# Mutating a minibinder against a DUF559 domain-containing protein

The target was a DUF559 domain-containing protein from Bacteroidota.

Target sequence, possibly a single domain: MVHNCIECGSALHFSVLNYSTSNFGVPLCRNHQDWIRSKSSQTTNETIDLYFALKQRGVPAELEKFDGYKTIDIAVTDAKVNIEVDGGHHIYDQRQALADLKRTYYSFLKGFLTLRIPNTLIHCNLEETANYLTDFLIQSKNNKYIQ

Starting binder: MEELSEVKVKVEGKDVTIKHIRYEDGEEAYIILIQLLDYMEGFSAIEPVKDEESSLKKALEVAREYIRKFERALR

Here is the predicted structure of the unmutated complex.
Amino acid sequence: MVHNCIECGSALHFSVLNYSTSNFGVPLCRNHQDWIRSKSSQTTNETIDLYFALKQRGVPAELEKFDGYKTIDIAVTDAKVNIEVDGGHHIYDQRQALADLKRTYYSFLKGFLTLRIPNTLIHCNLEETANYLTDFLIQSKNNKYIQ
Amino acid sequence: MEELSEVKVKVEGKDVTIKHIRYEDGEEAYIILIQLLDYMEGFSAIEPVKDEESSLKKALEVAREYIRKFERALR
């Protein structure tokens, strides 16, 4: 079975594929293995797990995207959706999060929706969560219902 | 930042909060908070349009379209 790097499409030698799936859970070429290692200090395992689950489903997601104002956990620009993966503490402190929204203000001006996905969905229901988000993101891609 | 007003309504069975905010540089926004599930929320924003009534109407339309899209995705 031939596998390709989920990031760039490069064909993978079997030994690279085995190493990648054992260490990252997805097929990555050596360059993108190095890339994801460099990203691991900037984000959480939960964010990386959801990101790869979406990428495996063909979602054109971008990990830790800097939009000129802030770094977005997972950006799906084609669908105008940003995803924030969070450990639950931010949910109950919404007033502070709203007070700091200036950093995400630019995304709002362009008609983006931000979804906050709790870590528990990643831990307990990753595949189902990724399936649902993929269906939602496909509908957002046409964007006739969301401006 | 200053909160100028807050509206809480139920839209298509979901709790929606719309906050009219003025930032320190004088820019304003209507922040749209949507409780999609007990543990999952979405948020977006619009710039003011024309007047407060028109801005609230637009914010609610945005919320409604996201909620309908979310409901279809659950299927």

All structures and outcomes came from comparing computed models of the complex, not from measurement.

## The strands and helix

The first variant combined E28L and Y66L. Binder E28, on strand 3, grazed target Y105, while Y66, on the helix, rested on target L113 and hydrogen-bonded to the backbone of G111. When the pair was modeled, the complex was greatly destabilized, and the starting binder remained the working design. No reliable pose emerged. Losing the tyrosine's ring and hydroxyl may have mattered, but the mutations were not separated.

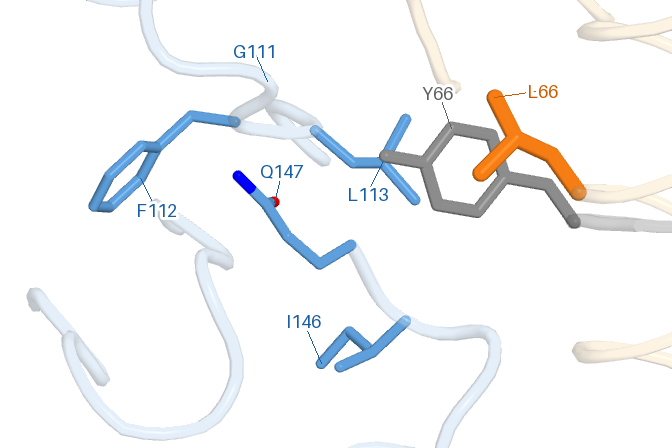
Binder Y66L near target G111, F112 and L113, with the old side chain gray, the new one orange and target residues blue. Dashes in these pictures mark polar contacts in a single prediction; some don't hold up in repeat predictions, and the text doesn't count them.

F43H changed a strand 4 residue that lay against target L101, F108, T114 and R116 and paired with the T114 backbone. The variant looked like a worse binder than the working design in the prediction. It could not be placed with confidence, so a poor fit for histidine's polar ring was only a guess.

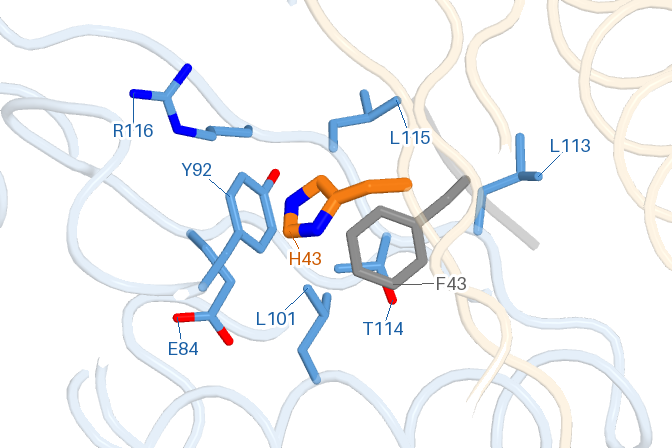
Binder F43H among target L101, T114 and R116.

F43D replaced the same phenylalanine and came with E27K, at a strand 3 position that brushed target Y105. Against the target, the pair made for a much worse predicted binder. Its pose was uncertain. Aspartate may have been too short to find a partner for its charge, or the charge reversal at 27 may have hurt.

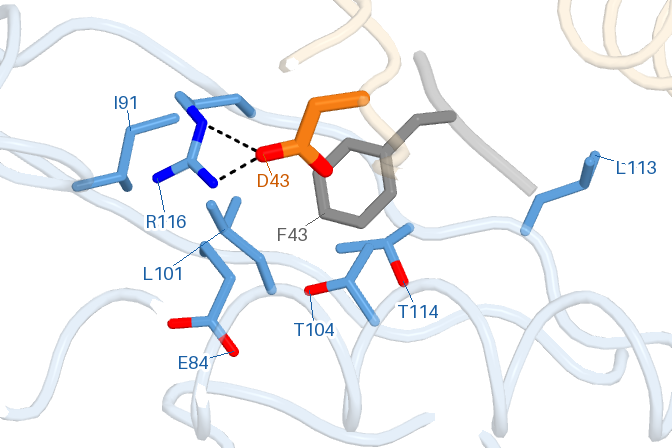
Binder F43D near target E84, I91, T114 and R116.

E65T and A73W both altered the helix, where E65 had skimmed target I146 and A73 had nestled against Y132, D135 and F136. In the model, the complex's stability was essentially unaffected. The binder took a different pose, with T65 on target F108 and W73 on L113 and F136. Tryptophan's bulk may have forced the move. Neither mutation was kept.

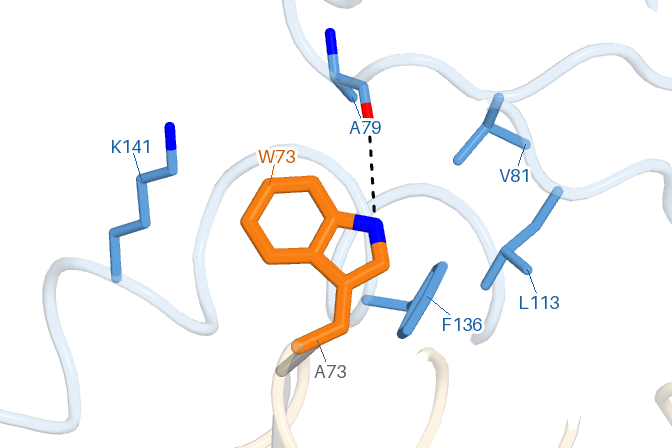
Binder A73W near target L113 and F136, with the old binder laid onto the new pose.

Y66E put a carboxylate in place of the binder ring that touched target G111 and L113. This variant looked like a weaker predicted binder than the working design. E66 still reached L113 but made no hydrogen bond to G111, suggesting that a flexible, charged side chain was a poor substitute for tyrosine here.

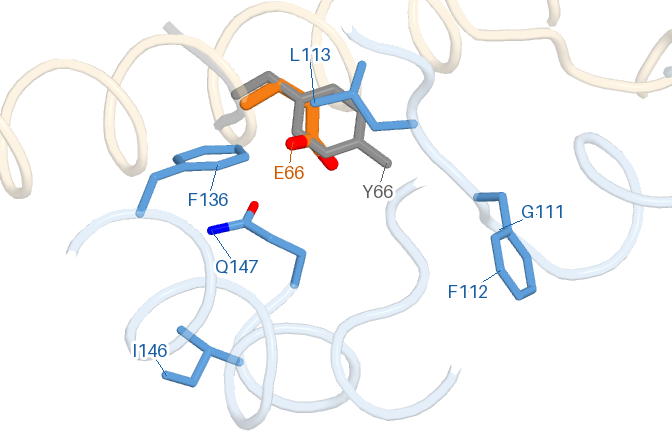
Binder Y66E beside target G111, L113 and F136.

## The loops and surrounding contacts

K19D, on strand 2, was paired with the loop mutation E47L. The old residues had touched target L98 and L109, respectively. Together they left predicted binding about unchanged and were not retained. In a different pose, D19 hydrogen-bonded to target Y92 and L47 leaned on K102, apparently an even trade of contacts.

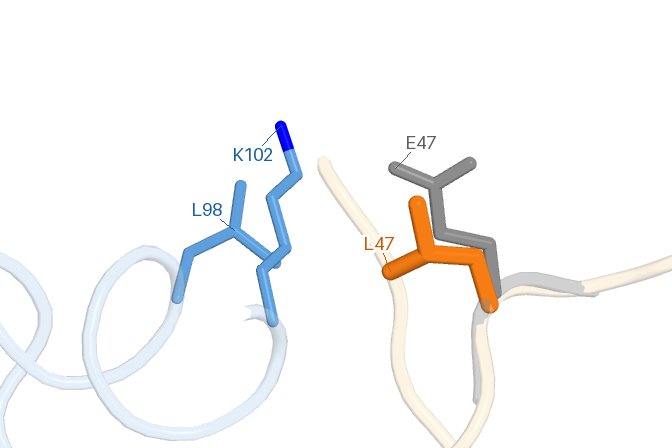
Binder E47L near target L98 and K102, with the old binder superimposed on the new pose.

Y39F removed the hydroxyl from a loop tyrosine lying on target P118 and L121. When it was modeled, the complex was destabilized. F39 kept L121 but lost P118. The hydroxyl had shown no hydrogen bond to the target, so it may instead have helped to seat the ring.

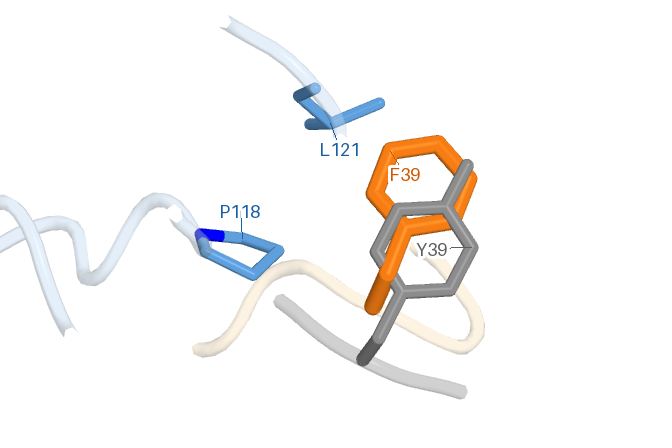
Binder Y39F beside target P118 and L121.

Y23G stripped the side chain from a strand 2 residue in faint contact with target L101 and K102. The modeled variant looked neither better nor worse than the working design and was set aside. The pose shifted, G23 grazed target L98, and binder K19 picked up target Y92. Either the tyrosine had contributed little or the shift compensated.

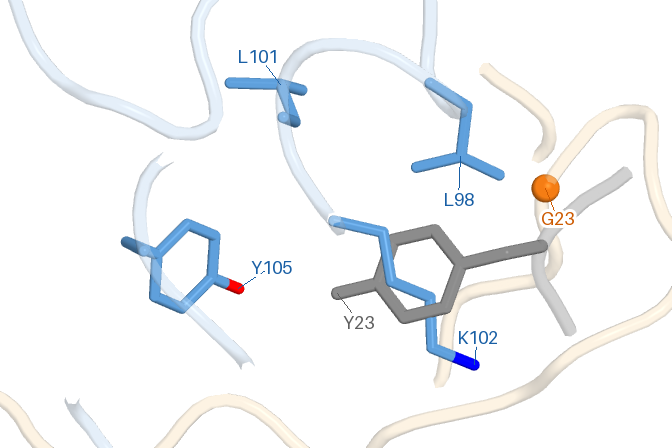
Binder Y23G near target L98, L101, K102 and Y105.

M1F changed the binder's first residue, which had rested on target L98 and A99. It made for a worse predicted binder. The pose shifted and F1 found no lasting contact, perhaps because a rigid ring could not settle where flexible methionine had.

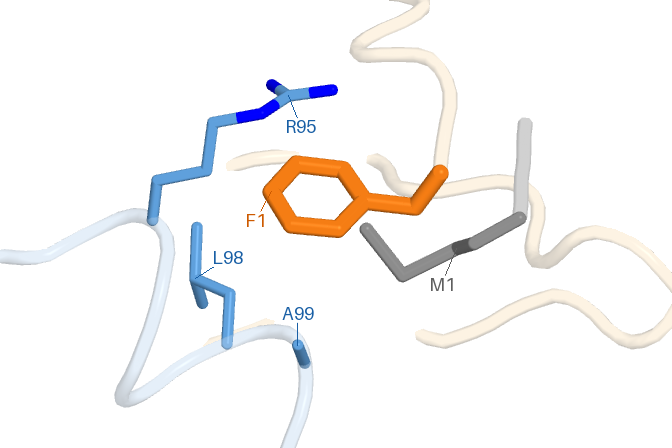
Binder M1F near target R95, L98 and A99.

Y66A cut back the helix tyrosine that contacted target G111 and L113. The modeled complex was destabilized. There was no dependable pose to inspect, but a methyl group presumably could supply neither the packing nor the hydrogen bond, in keeping with the other replacements at 66.

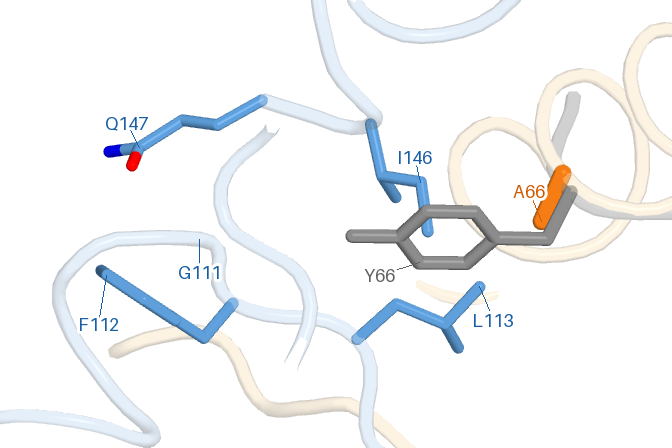
Binder Y66A near target G111, F112 and L113.

M1V put a small, branched side chain where methionine had met target L98 and A99. In the prediction, the variant looked level with the working design, which kept M1. V1 held on to A99 alone, so a compact hydrophobic residue seemed easier to accommodate than phenylalanine.

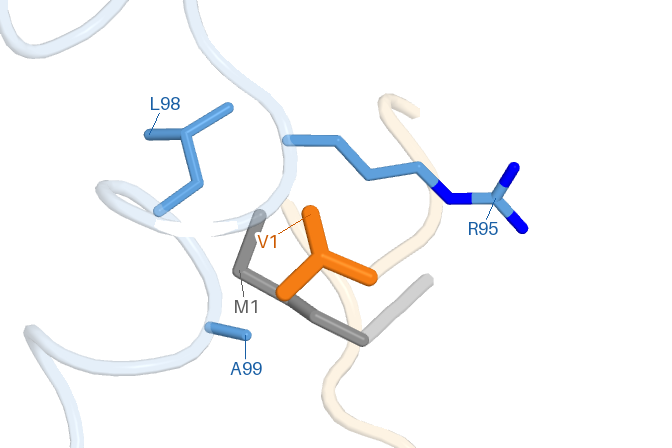
Binder M1V near target R95, L98 and A99.

## Around target F136 and R116

Y23F came together with K69I. Binder Y23 had only brushed target L101 and K102, while K69, on the helix, had lain against F136 and I146. The pair made for a far better predicted binder and became the working design.

F23 now pressed on target K102, and I69 on F136, Q139 and N143. Binder R72 gained a hydrogen bond to target Q139, while Y66 lost its bond to G111, which therefore seemed dispensable here. Both mutations removed polar groups that are costly to bury, a plausible reason for the gain, though neither could be credited alone.

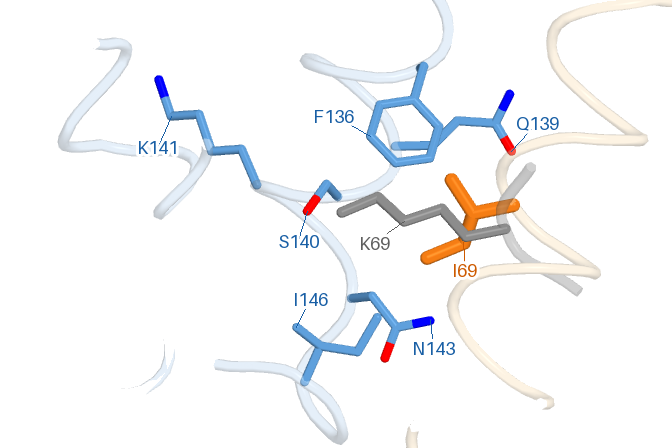
Binder K69I among target F136, Q139, N143 and I146.

The next variant carried E41F and I69N. Binder E41, on strand 4, had paired with the backbone of target R116, and I69 had touched F136, Q139 and N143. When these were modeled, the complex was strongly destabilized. In a shifted pose, F41 preserved the backbone bond, but N69 retained only N143, now with a hydrogen bond. Binder E65 and R72 lost their contacts with target I146 and Q139, although some packing appeared elsewhere. A loosened helix was one possible cause, and removing an acid near R116 was another.

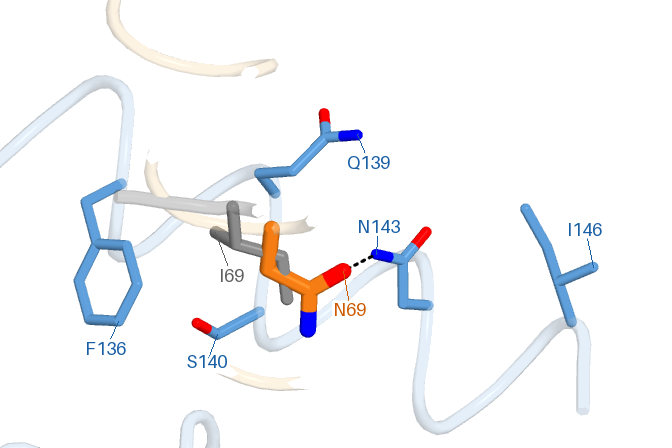
Binder I69N near target F136, Q139 and N143.

F43E placed an acid on strand 4, where the working design's phenylalanine touched target Q94, T114 and R116. The variant looked like a better binder in the prediction and became the working design. E43 kept the backbone bond to target T114, formed a salt bridge with R116, hydrogen-bonded to the I91 backbone and lay against H90 and F108. Binder M1 gained target Y92 and F23 gained I91 and L98, while S44 and R72 lost contacts with target L113 and Q139.

Glutamate probably offered both the charge that histidine lacked and the reach that aspartate lacked. Those earlier variants had a different background, however, and F43D had come with E27K.

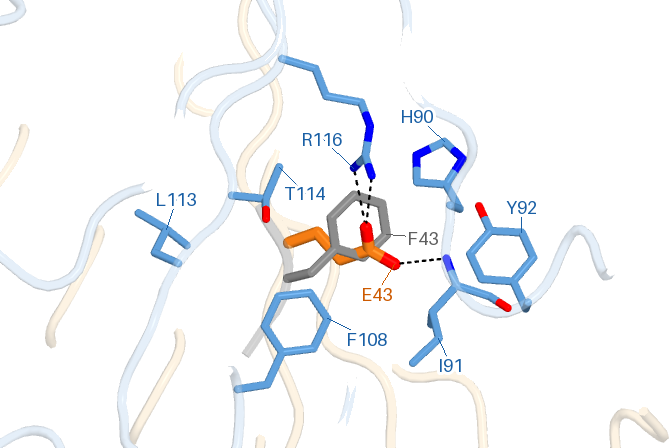
Binder F43E among target H90, I91, F108, T114 and R116.

## The rim of the interface

E47K reversed the charge of a loop residue resting on target L109. It left predicted binding essentially unchanged and was not kept. K47 rested on L109 too, suggesting that the side chain's hydrocarbon stem mattered more than its tip. Binder R72 regained its bond to target Q139, while F23 and I69 lost target I91 and S140.

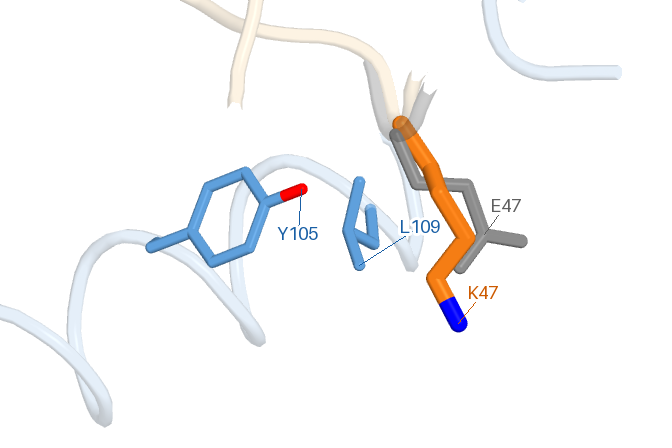
Binder E47K beside target Y105 and L109.

E3V, on strand 1, and V49L, in a loop, changed residues with no persistent target contact. The modeled complex was about as stable as before, and neither was carried forward. Both new side chains also stayed clear of the target, which likely explained the result, although binder M40 and F70 picked up target L115 and Y132.

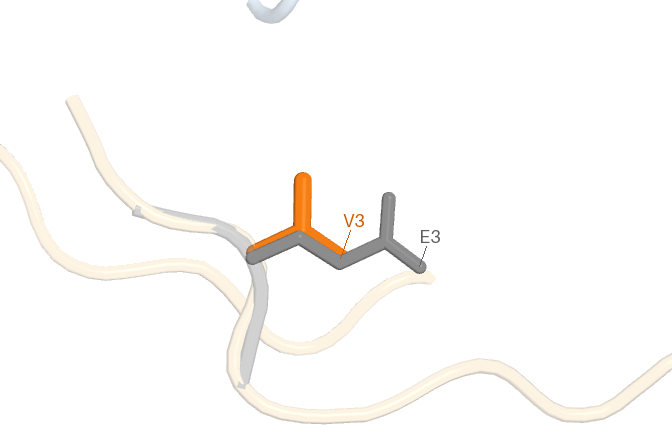
Binder E3V, with no target residue close enough to draw.

E24D shortened a loop residue that just reached target L98. This variant looked like a poorer predicted binder than the working design. D24 made no stable contact. Binder M1 and K19 lost target Y92 and F23 lost I91, while M1 and I31 gained L98 and L101. The cost may thus have been indirect, through rearranged packing nearby.

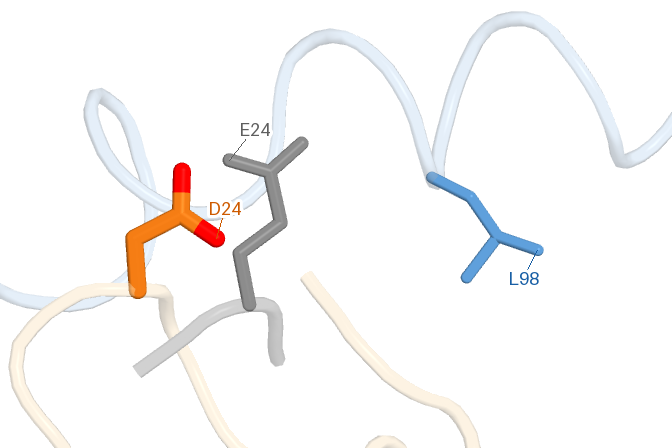
Binder E24D near target L98.

E3V and E47K were then combined, the first at a site away from the target and the second at the contact with target L109. They made for an essentially unchanged predicted binder and were dropped. V3 remained out of contact, K47 stayed on L109, and binder F23 lost target I91. Both positions again seemed tolerant.

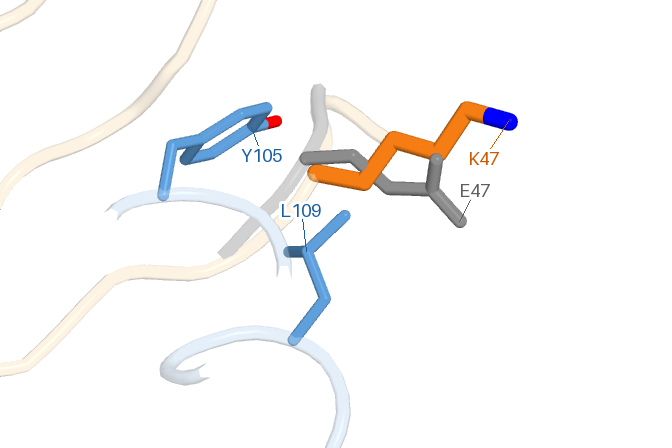
Binder E47K near target Y105 and L109.

E28V replaced the strand 3 glutamate that grazed target Y105. When it was modeled, the complex was destabilized. V28 touched Y105 just as lightly, so its own contacts did not explain the result. Binder E27, however, lost its packing on target K102 and its hydrogen bond to Y106, and F23 traded L98 for L101. These disturbances may have outweighed new packing by binder S44 and Y66.

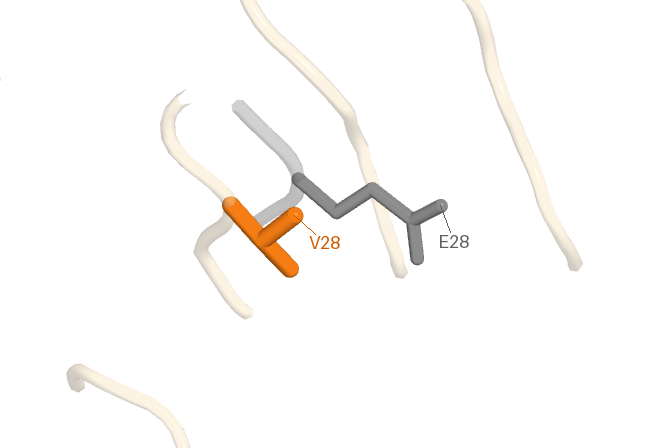
Binder E28V, with no target residue near enough to show.

## The whole interface

The best design carried Y23F, K69I and F43E. It was predicted to bind far better than the starting binder, and its interface was modeled with confidence.

Final binder: MEELSEVKVKVEGKDVTIKHIRFEDGEEAYIILIQLLDYMEGESAIEPVKDEESSLKKALEVAREYIRIFERALR

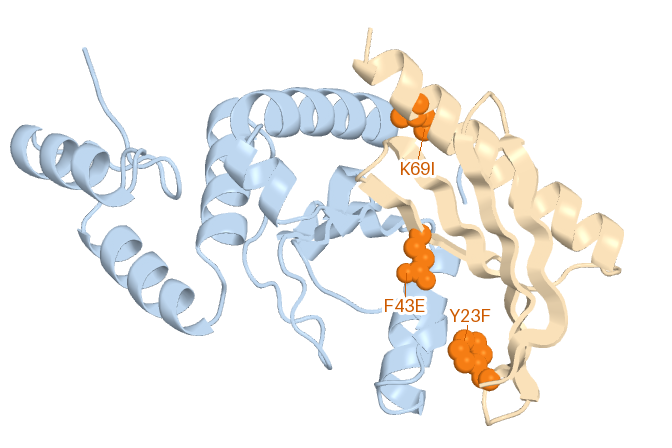
The final complex, with the target pale blue, the binder pale orange and side chains that differ from the start as orange spheres.

The predictions favored a binder strand that paired with the backbone of target T114 and R116 through positions 43 and 41. In the best design, glutamates at both formed salt bridges with R116. On either side, the models favored hydrophobic packing, with binder F23 against target I91, L98, K102 and Y105, and binder I69 against F136, Q139, S140 and N143, although these were only introduced together. Tyrosine was the best residue tried at binder 39, by target P118, and at 66, by G111 and L113.

The models argued against replacing those tyrosines, against histidine at 43 or phenylalanine at 1, and against the pairs E27K with F43D and E41F with I69N. Binder positions 3, 47 and 49 tolerated the changes tried. Light contact did not guarantee such freedom, since E24D and E28V each weakened predicted binding from positions that hardly touched the target.